Substitutions in a minibinder against the globin domain of Bacillus subtilis flavohemoprotein

Target globin domain: MLDNKTIEIIKSTVPVLQQHGETITGRFYDRMFQDHPELLNIFNQTNQKKKTQRTALANAVIAAAANIDQLGNIIPVVKQIGHKHRSIGIKPEHYPIVGKYLLIAIKDVLGDAATPDIMQAWEKAYGVIADAFIGIEK

Starting binder, 63 residues: SAEEFLKQFDPKDSRYVPIFPLLALAIFYLNGKISEEEFEKLMDEFFDAYEKALKEMEEEENN

Modelled complex:
């Protein structure tokens, strides 16, 4: 799970993330599809709700950061969901790609404030979250 | 309000990154914003819509 230092670091980034929420998701999608155009068939980009999804996605990322100290309580709740829905249709190999570009987007938004300690904290947190969701698939 | 939040995620667009809406709903539940029963209902509805969208896309790819 996450230690207290990691939790404090992630929570310290919340004010900056709140100021730049839509930039996070914009950078995430733009860079991911630039490097992995093969994902365009999986990640539909052509609908009128793309901006709404980016806003909701940004808010979800910020909420996760603000509540990261509760991750140990959140993960069991998420895993209970899978008793009826054993697959959400995303292949396990996509979780590392999503994580890479989320971290890049966070680094871009933080700018000069993106220290190695901050980026390591976020990488660790995403790994814990991704492992929980991968467990739902199997 | 949790239901309104989920409506912001188009099932056809949300199929890519379901981690975030599911994580947000878990947070609503843990903060007391929705009951356990409401949480399970909304999660079931989200998964049903998501699976339907995925099947539609798979059929288009096979055609």
């Amino acid at each position: 799970m996450l230690d207290n230092k990691t939790i404090e670091i992630i929570k310290s980034t919340v004010p900056v993330l709140q100021q730049h929420g839509e930039t996070i998701t914009g950078r995430f999608y733009d860079r991911m599809f630039q490097d992995h155009p093969e994902l365009l068939n999986i990640f539909n980009q052509t609908n009128q709700k793309k901006k709404t999804q980016r806003t909701a996605l940004a808010n979800a990322v910020i909420a996760a950061a603000a509540n990261i100290d509760q991750l140990g309580n959140i993960i069991p709740v998420v895993k209970q969901i899978g008793h009826k829905h054993r697959s959400i249709g995303i292949k396990p190999e996509h979780y590392p790609i999503v994580g890479k570009y989320l971290l890049i987007a966070i680094k871009d938004v933080l700018g000069d404030a993106a220290t190695p300690d901050i980026m390591q904290a976020w990488e660790k947190a995403y790994g814990v979250i991704a492992d929980a969701f991968i467990g739902i698939e199997k | 309000s949790a239901e309104e939040f989920l409506k912001q995620f188009d099932p056809k667009d949300s199929r890519y990154v379901p981690i975030f809406p599911l994580l947000a709903l878990a947070i609503f539940y843990l903060n007391g914003k929705i009951s356990e029963e409401e949480f399970e209902k909304l999660m079931d509805e989200f998964f049903d819509a998501y699976e339907k969208a995925l099947k539609e896309m798979e059929e288009e790819e096979n055609n």

The target site is mostly helical. It combines hydrophobic residues such as F28, L57, I74, I81 and F133 with polar ones such as Q53 and N67, and the basic K84 and R86. All structures and binding effects here are computed, so experiments might show something different.

Each trial makes substitutions in the parent sequence, the best binder so far. At first this is the starting binder, which has no reliable placement on the target.

Q: Trial 1 alters the binder's loop and helices 2 and 3, where contacts are unknown. Rate Y16K+N31S+Y50E: helps, hurts, or neutral?

A: Neutral, as predicted. The variant fares as poorly as the parent sequence and is dropped.

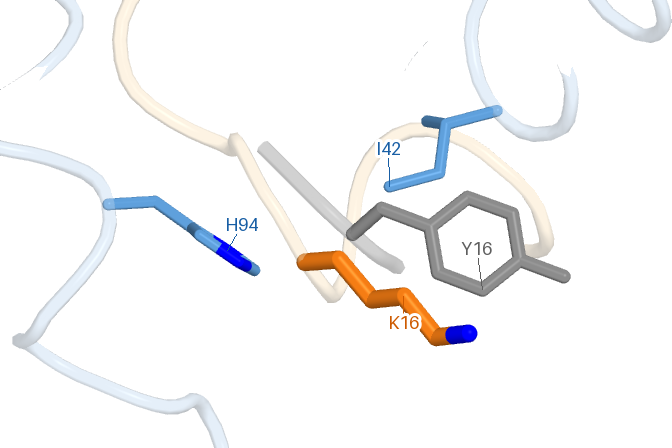
Y16K near target I42 and H94, with the old binder laid onto the new pose (old side chain gray, new one orange, target residues blue). These views use one predicted model apiece and draw its polar contacts as dashes; the text counts only contacts that most of the models share.

Q: In trial 2, does Y16V+I19Y+I27H, in the loop and helix 2, strengthen binding?

A: No, predicted binding stays just as poor, and the binder's position remains unresolved.

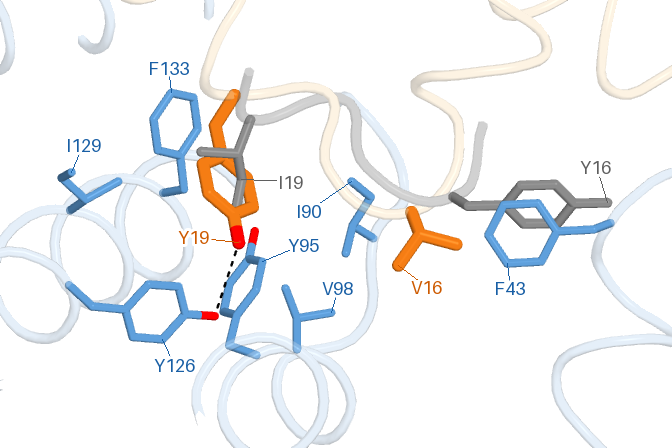
I19Y and Y16V with target residues including F43, Y95 and F133.

Q: Trial 3 tries another loop and helix 2 pair. What is the effect of F9V+N31T on affinity?

A: No discernible effect on predicted affinity. There are still no dependable contacts to interpret.

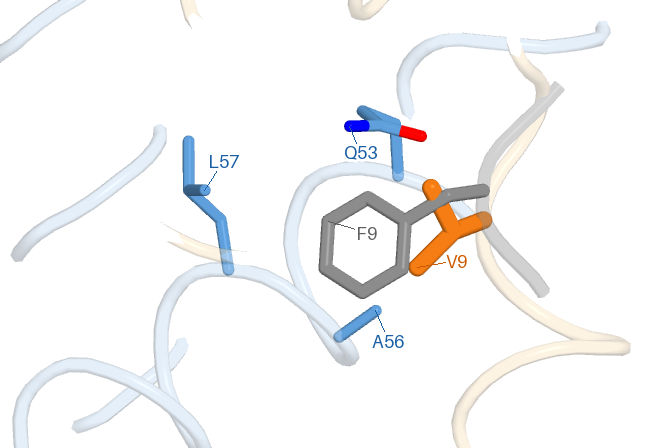
F9V beside target Q53, A56 and L57.

Q: Trial 4 makes a single loop substitution. Is D13Y predicted to improve on the parent sequence?

A: Yes, a slight improvement, and D13Y is kept. An aromatic ring offers more surface to bury than a carboxylate, but the placement is too uncertain to establish a cause.

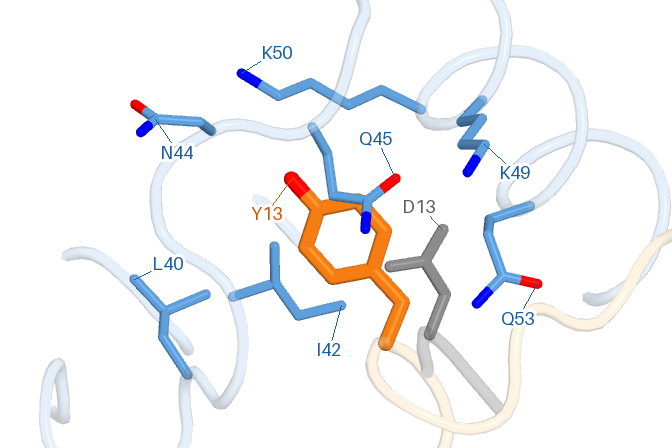
D13Y with target residues including L40, Q45, K50 and Q53.

Q: In trial 5, is binding preserved, improved, or reduced following F9T+P18F, in the loop and helix 2?

A: Reduced, in the prediction. Neither design docks convincingly, so contacts cannot explain the loss.

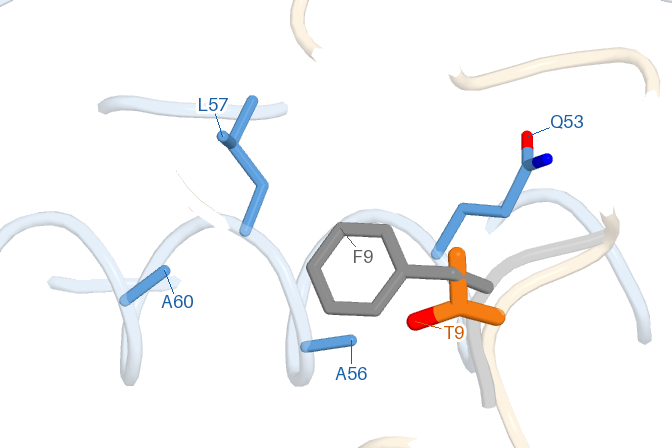
F9T beside target Q53, A56, L57 and A60.

Q: For trial 6, say we put D10L+L23F into the loop and helix 2. Gain, loss, or no real change?

A: A predicted loss, with placement still unclear. Extra hydrophobic surface is not automatically useful.

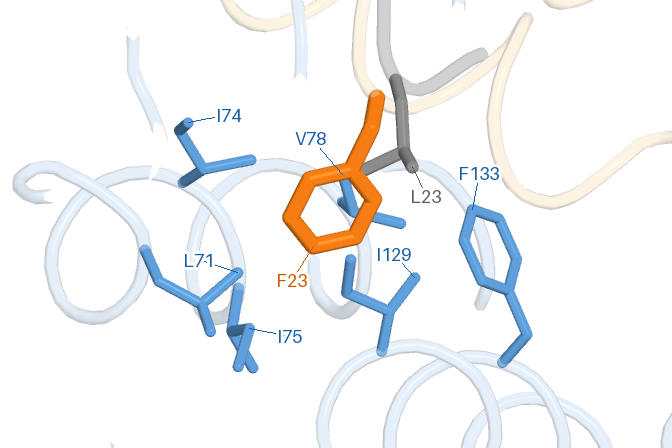
L23F with target residues including I74, V78, I129 and F133.

Q: Trial 7 spans helix 1, the loop and helix 2. Rate Q8Y+Y16V+F20W: helps, hurts, or neutral?

A: Neutral in the model. No trustworthy interface emerges, and the parent sequence stays.

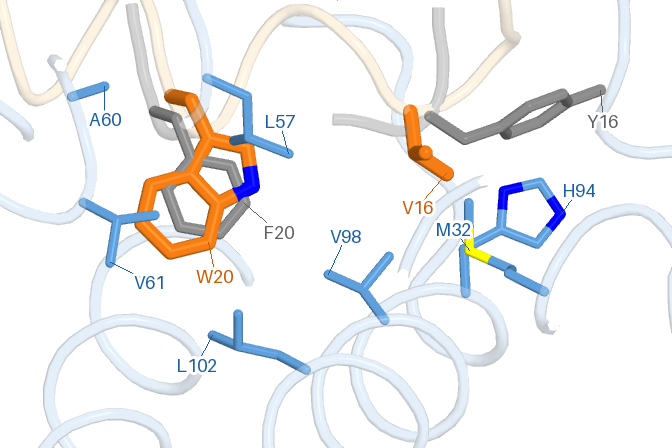
F20W and Y16V with target residues including L57, V61 and H94.

Q: In trial 8, does N31W+F47Y, in helices 2 and 3, strengthen binding?

A: No, predicted binding gets weaker, for reasons the uncertain structures cannot reveal.

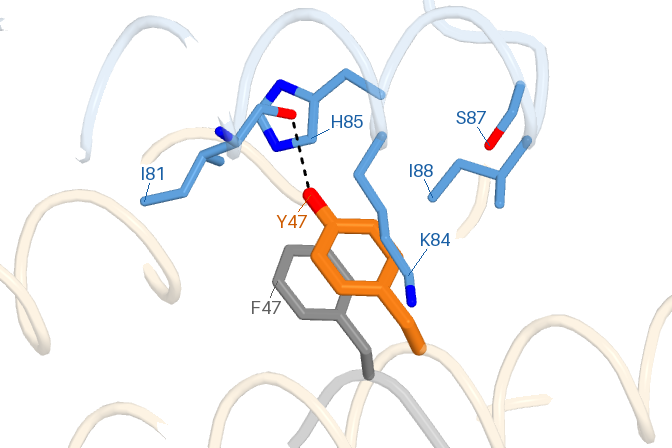
F47Y with target residues including I81, K84 and I88.

Q: Trial 9 changes one loop residue and two in helix 2, none with known contacts. How does S14A+P18I+L30V affect affinity?

A: Predicted affinity increases, and all three are kept. The binder now has a credible placement, with I18 against target I90 and V30 against target N73 and I74, while A14 makes no consistent contact. Replacing proline may steady helix 2, or the shorter valine may fit better, but the trial cannot separate these effects.

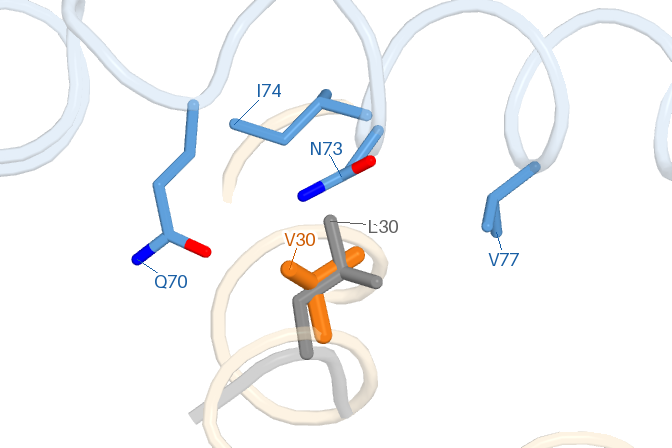
L30V beside target Q70, N73, I74 and V77.

Q: In helix 3, binder E40 forms a salt bridge with target K84, and binder Y50 hydrogen bonds to the backbone of target I88. Is trial 10, E40D+Y50W, predicted to be an improvement?

A: No, roughly equal, so it is set aside. Binder W50 keeps the hydrogen bond, but the shorter D40 hardly reaches target K84. New contacts from the binder's loop to target F43 and Q53 may offset the lost salt bridge.

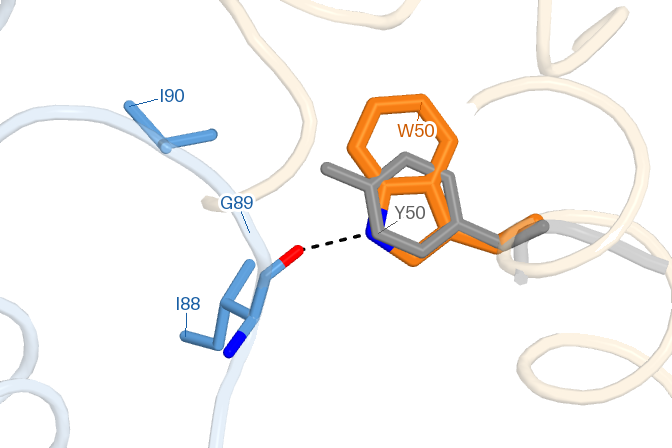
Y50W beside target I88, G89 and I90.

Q: In the binder's loop, K12 has no regular partner, while Y16 rests on target L39, I42 and H94. In trial 11, is binding preserved, improved, or reduced following K12Y+Y16H?

A: Slightly improved, by prediction, and both are kept. Binder H16 hydrogen bonds to target H94 and the backbone of target L39, whereas Y12 only grazes target I42. Binder Q8 and D10 also gain backbone hydrogen bonds to target Q53. A better anchored loop is a plausible explanation.

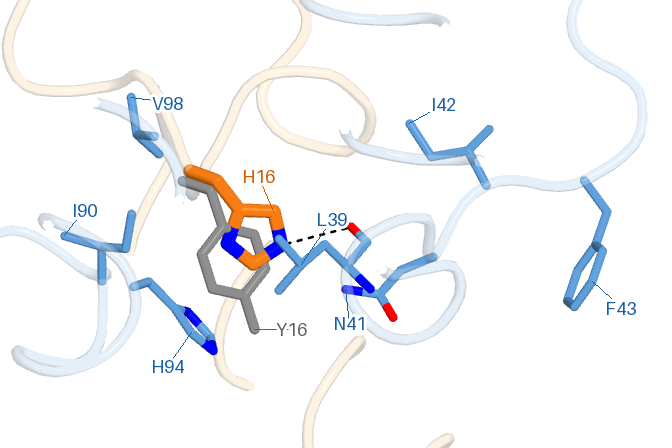
Y16H with target residues including L39, I42 and H94.

Q: Binder V17, in the loop, contacts target F28 and L57, and binder I18, in helix 2, contacts target I88 and I90. Say trial 12 introduces V17T+I18A. Gain, loss, or no real change?

A: A predicted gain, and both carry forward. Yet each touches less: T17 retains only target F28, and A18 merely brushes its old partners. Nearby, binder Y13 and A14 gain packing against target L40 and F33, although binder H16 loses its bond to target L39. Less bulk at this junction may let the loop settle more favorably.

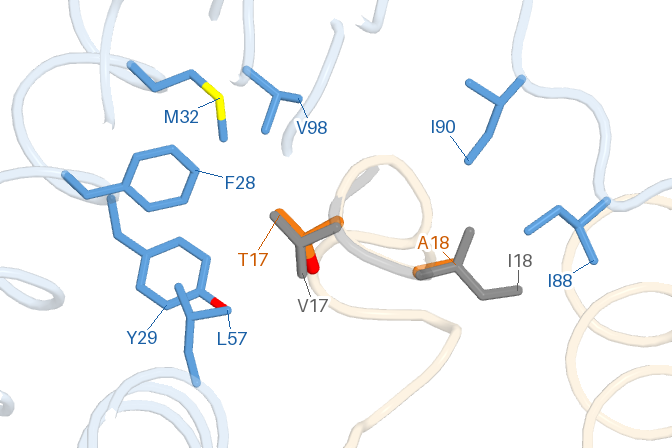
V17T and I18A with target residues including F28, L57, I88 and I90.

Q: Binder I19, in helix 2, lies against target Y95, I129, A130 and F133. Binder F47, in helix 3, meets target I81, R86 and I88. Rate trial 13, I19F+F47L: helps, hurts, or neutral?

A: It helps slightly in the model, and both are kept. F19 leaves target A130 but adds target I90, V98 and Y126, while L47 holds only target I88. The ring probably fills this aromatic, hydrophobic pocket better, though its effect is not isolated.

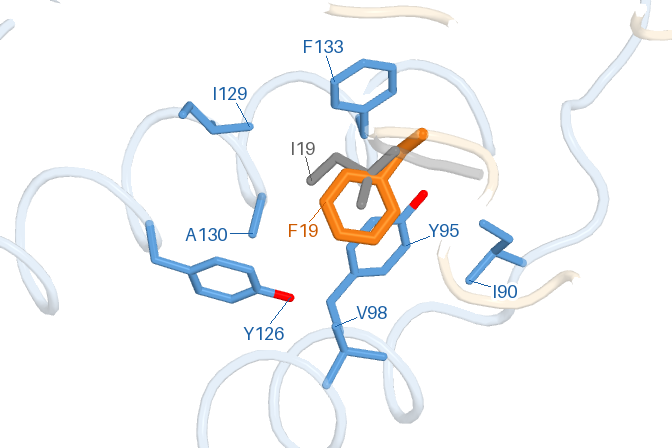
I19F with target residues including Y95, V98, Y126 and F133.

Q: Binder Q8, in helix 1, makes a backbone hydrogen bond to target Q53. Binder F20, in helix 2, contacts target L57, V61 and L102, and binder F39, in helix 3, contacts target V77. In trial 14, does Q8F+F20M+F39W strengthen binding?

A: No, predicted binding gets weaker, even though F8 adds target T52 and W39 adds target I81 and a hydrogen bond to target Q80. M20 trades target L102 for A60, and binder A14 and F19 lose some packing. Flexible methionine may fill the hydrophobic patch less well than a ring, but any of the three could be responsible.

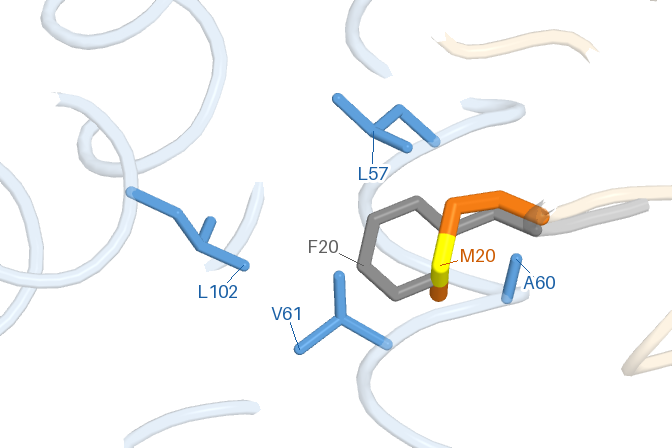
F20M beside target L57, A60, V61 and L102.

Q: Binder E3, in helix 1, has no lasting contact, and binder M43, in helix 3, touches target I81. In trial 15, what does E3R+M43L do to affinity?

A: Predicted affinity increases, and both are kept. L43 lies against target I81 and K84, and binder L47 and E51 gain packing with target K84 and R86, respectively. Leucine may seat helix 3 better. R3 remains unengaged, though an indirect effect of its charge is possible.

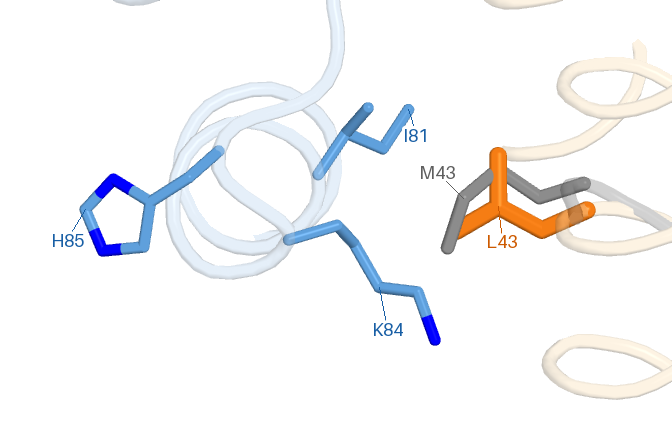
M43L beside target I81, K84 and H85.

Q: Binder F9, in the loop, sits on target A56 and L57, and binder E51, in helix 3, forms a salt bridge with target R86. Is trial 16, F9W+E51Y, predicted to improve on the parent sequence?

A: No, a step backward. W9 only skims the target, and Y51 exchanges the salt bridge for contact with target I88 and a hydrogen bond to the backbone of target S87. An oversized ring and a lost charge pair are both plausible causes.

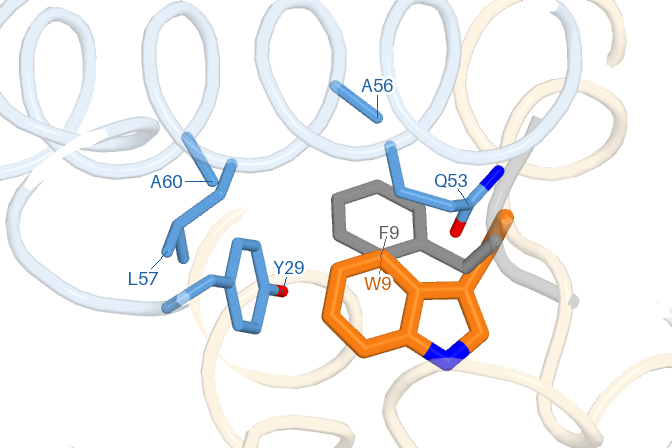
F9W with target residues including Y29, A56 and L57.

Q: In helix 3, binder L47 leans on target K84 and R86, while binder L54 just reaches target G89. In trial 17, is binding preserved, improved, or reduced following L47D+L54Q?

A: Reduced, as computed. D47 hydrogen bonds to target H85 and the backbone of target R86, and Q54 grazes target I88. Those bonds may not repay the cost of stripping water from aspartate, which is also a poorer helix former than leucine.

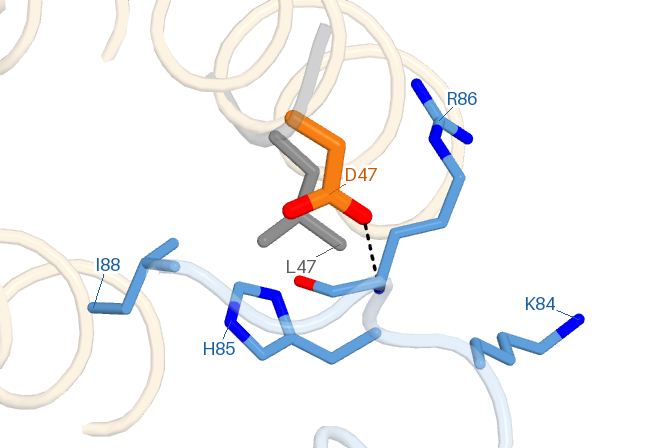
L47D beside target K84, H85, R86 and I88.

Q: In the loop, binder R15 lightly touches target I88, G89 and I90, and binder H16 rests on target L39 and H94. Say trial 18 introduces R15L+H16Q. Gain, loss, or no real change?

A: No real change is predicted, and the parent sequence stays. L15 contacts target G89 and Q16 keeps both partners, suggesting some tolerance at these positions.

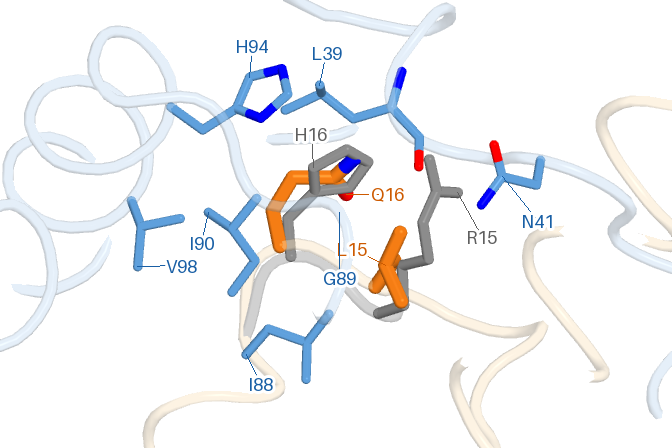
H16Q and R15L with target residues including L39, G89 and H94.

The best design carries E3R+K12Y+D13Y+S14A+Y16H+V17T+P18A+I19F+L30V+M43L+F47L. It is predicted to be far better than the start, with moderate confidence in its interface.

Final binder: SAREFLKQFDPYYARHTAFFPLLALAIFYVNGKISEEEFEKLLDEFLDAYEKALKEMEEEENN

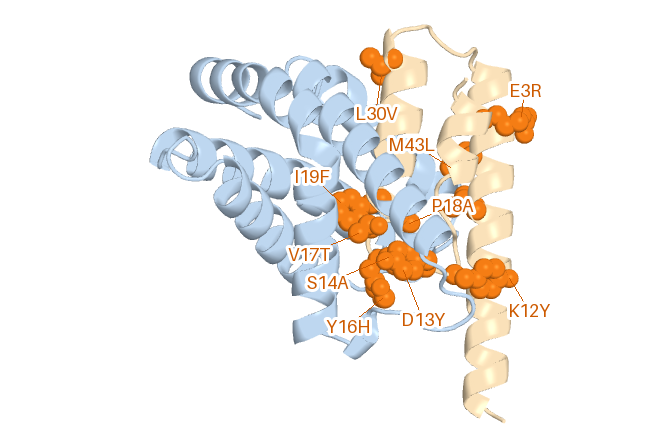
The final complex, with the target pale blue, the binder pale orange and side chains that differ from the start as orange spheres.

The predictions favor a hydrophobic face on binder helix 2: F19 in the pocket around target Y95, Y126 and F133, F20 on target L57 and V61, L23 on target I129 and F133, and compact residues at binder positions 18 and 30. In the loop, they favor F9 on target A56 and L57, Y13 near target Y29, F33 and Q53, small residues at binder positions 14 and 17, and histidine or glutamine at 16. On helix 3, they favor leucines at 43 and 47, flanked by acidic residues at 40, 44, 48 and 51 that pair with target K84 and R86.

They disfavor variants with threonine or tryptophan at binder position 9, methionine at 20, phenylalanine at 18 or 23, aspartate at 47, or tyrosine at 51. Each of these comes with other substitutions, so the individual warnings are tentative.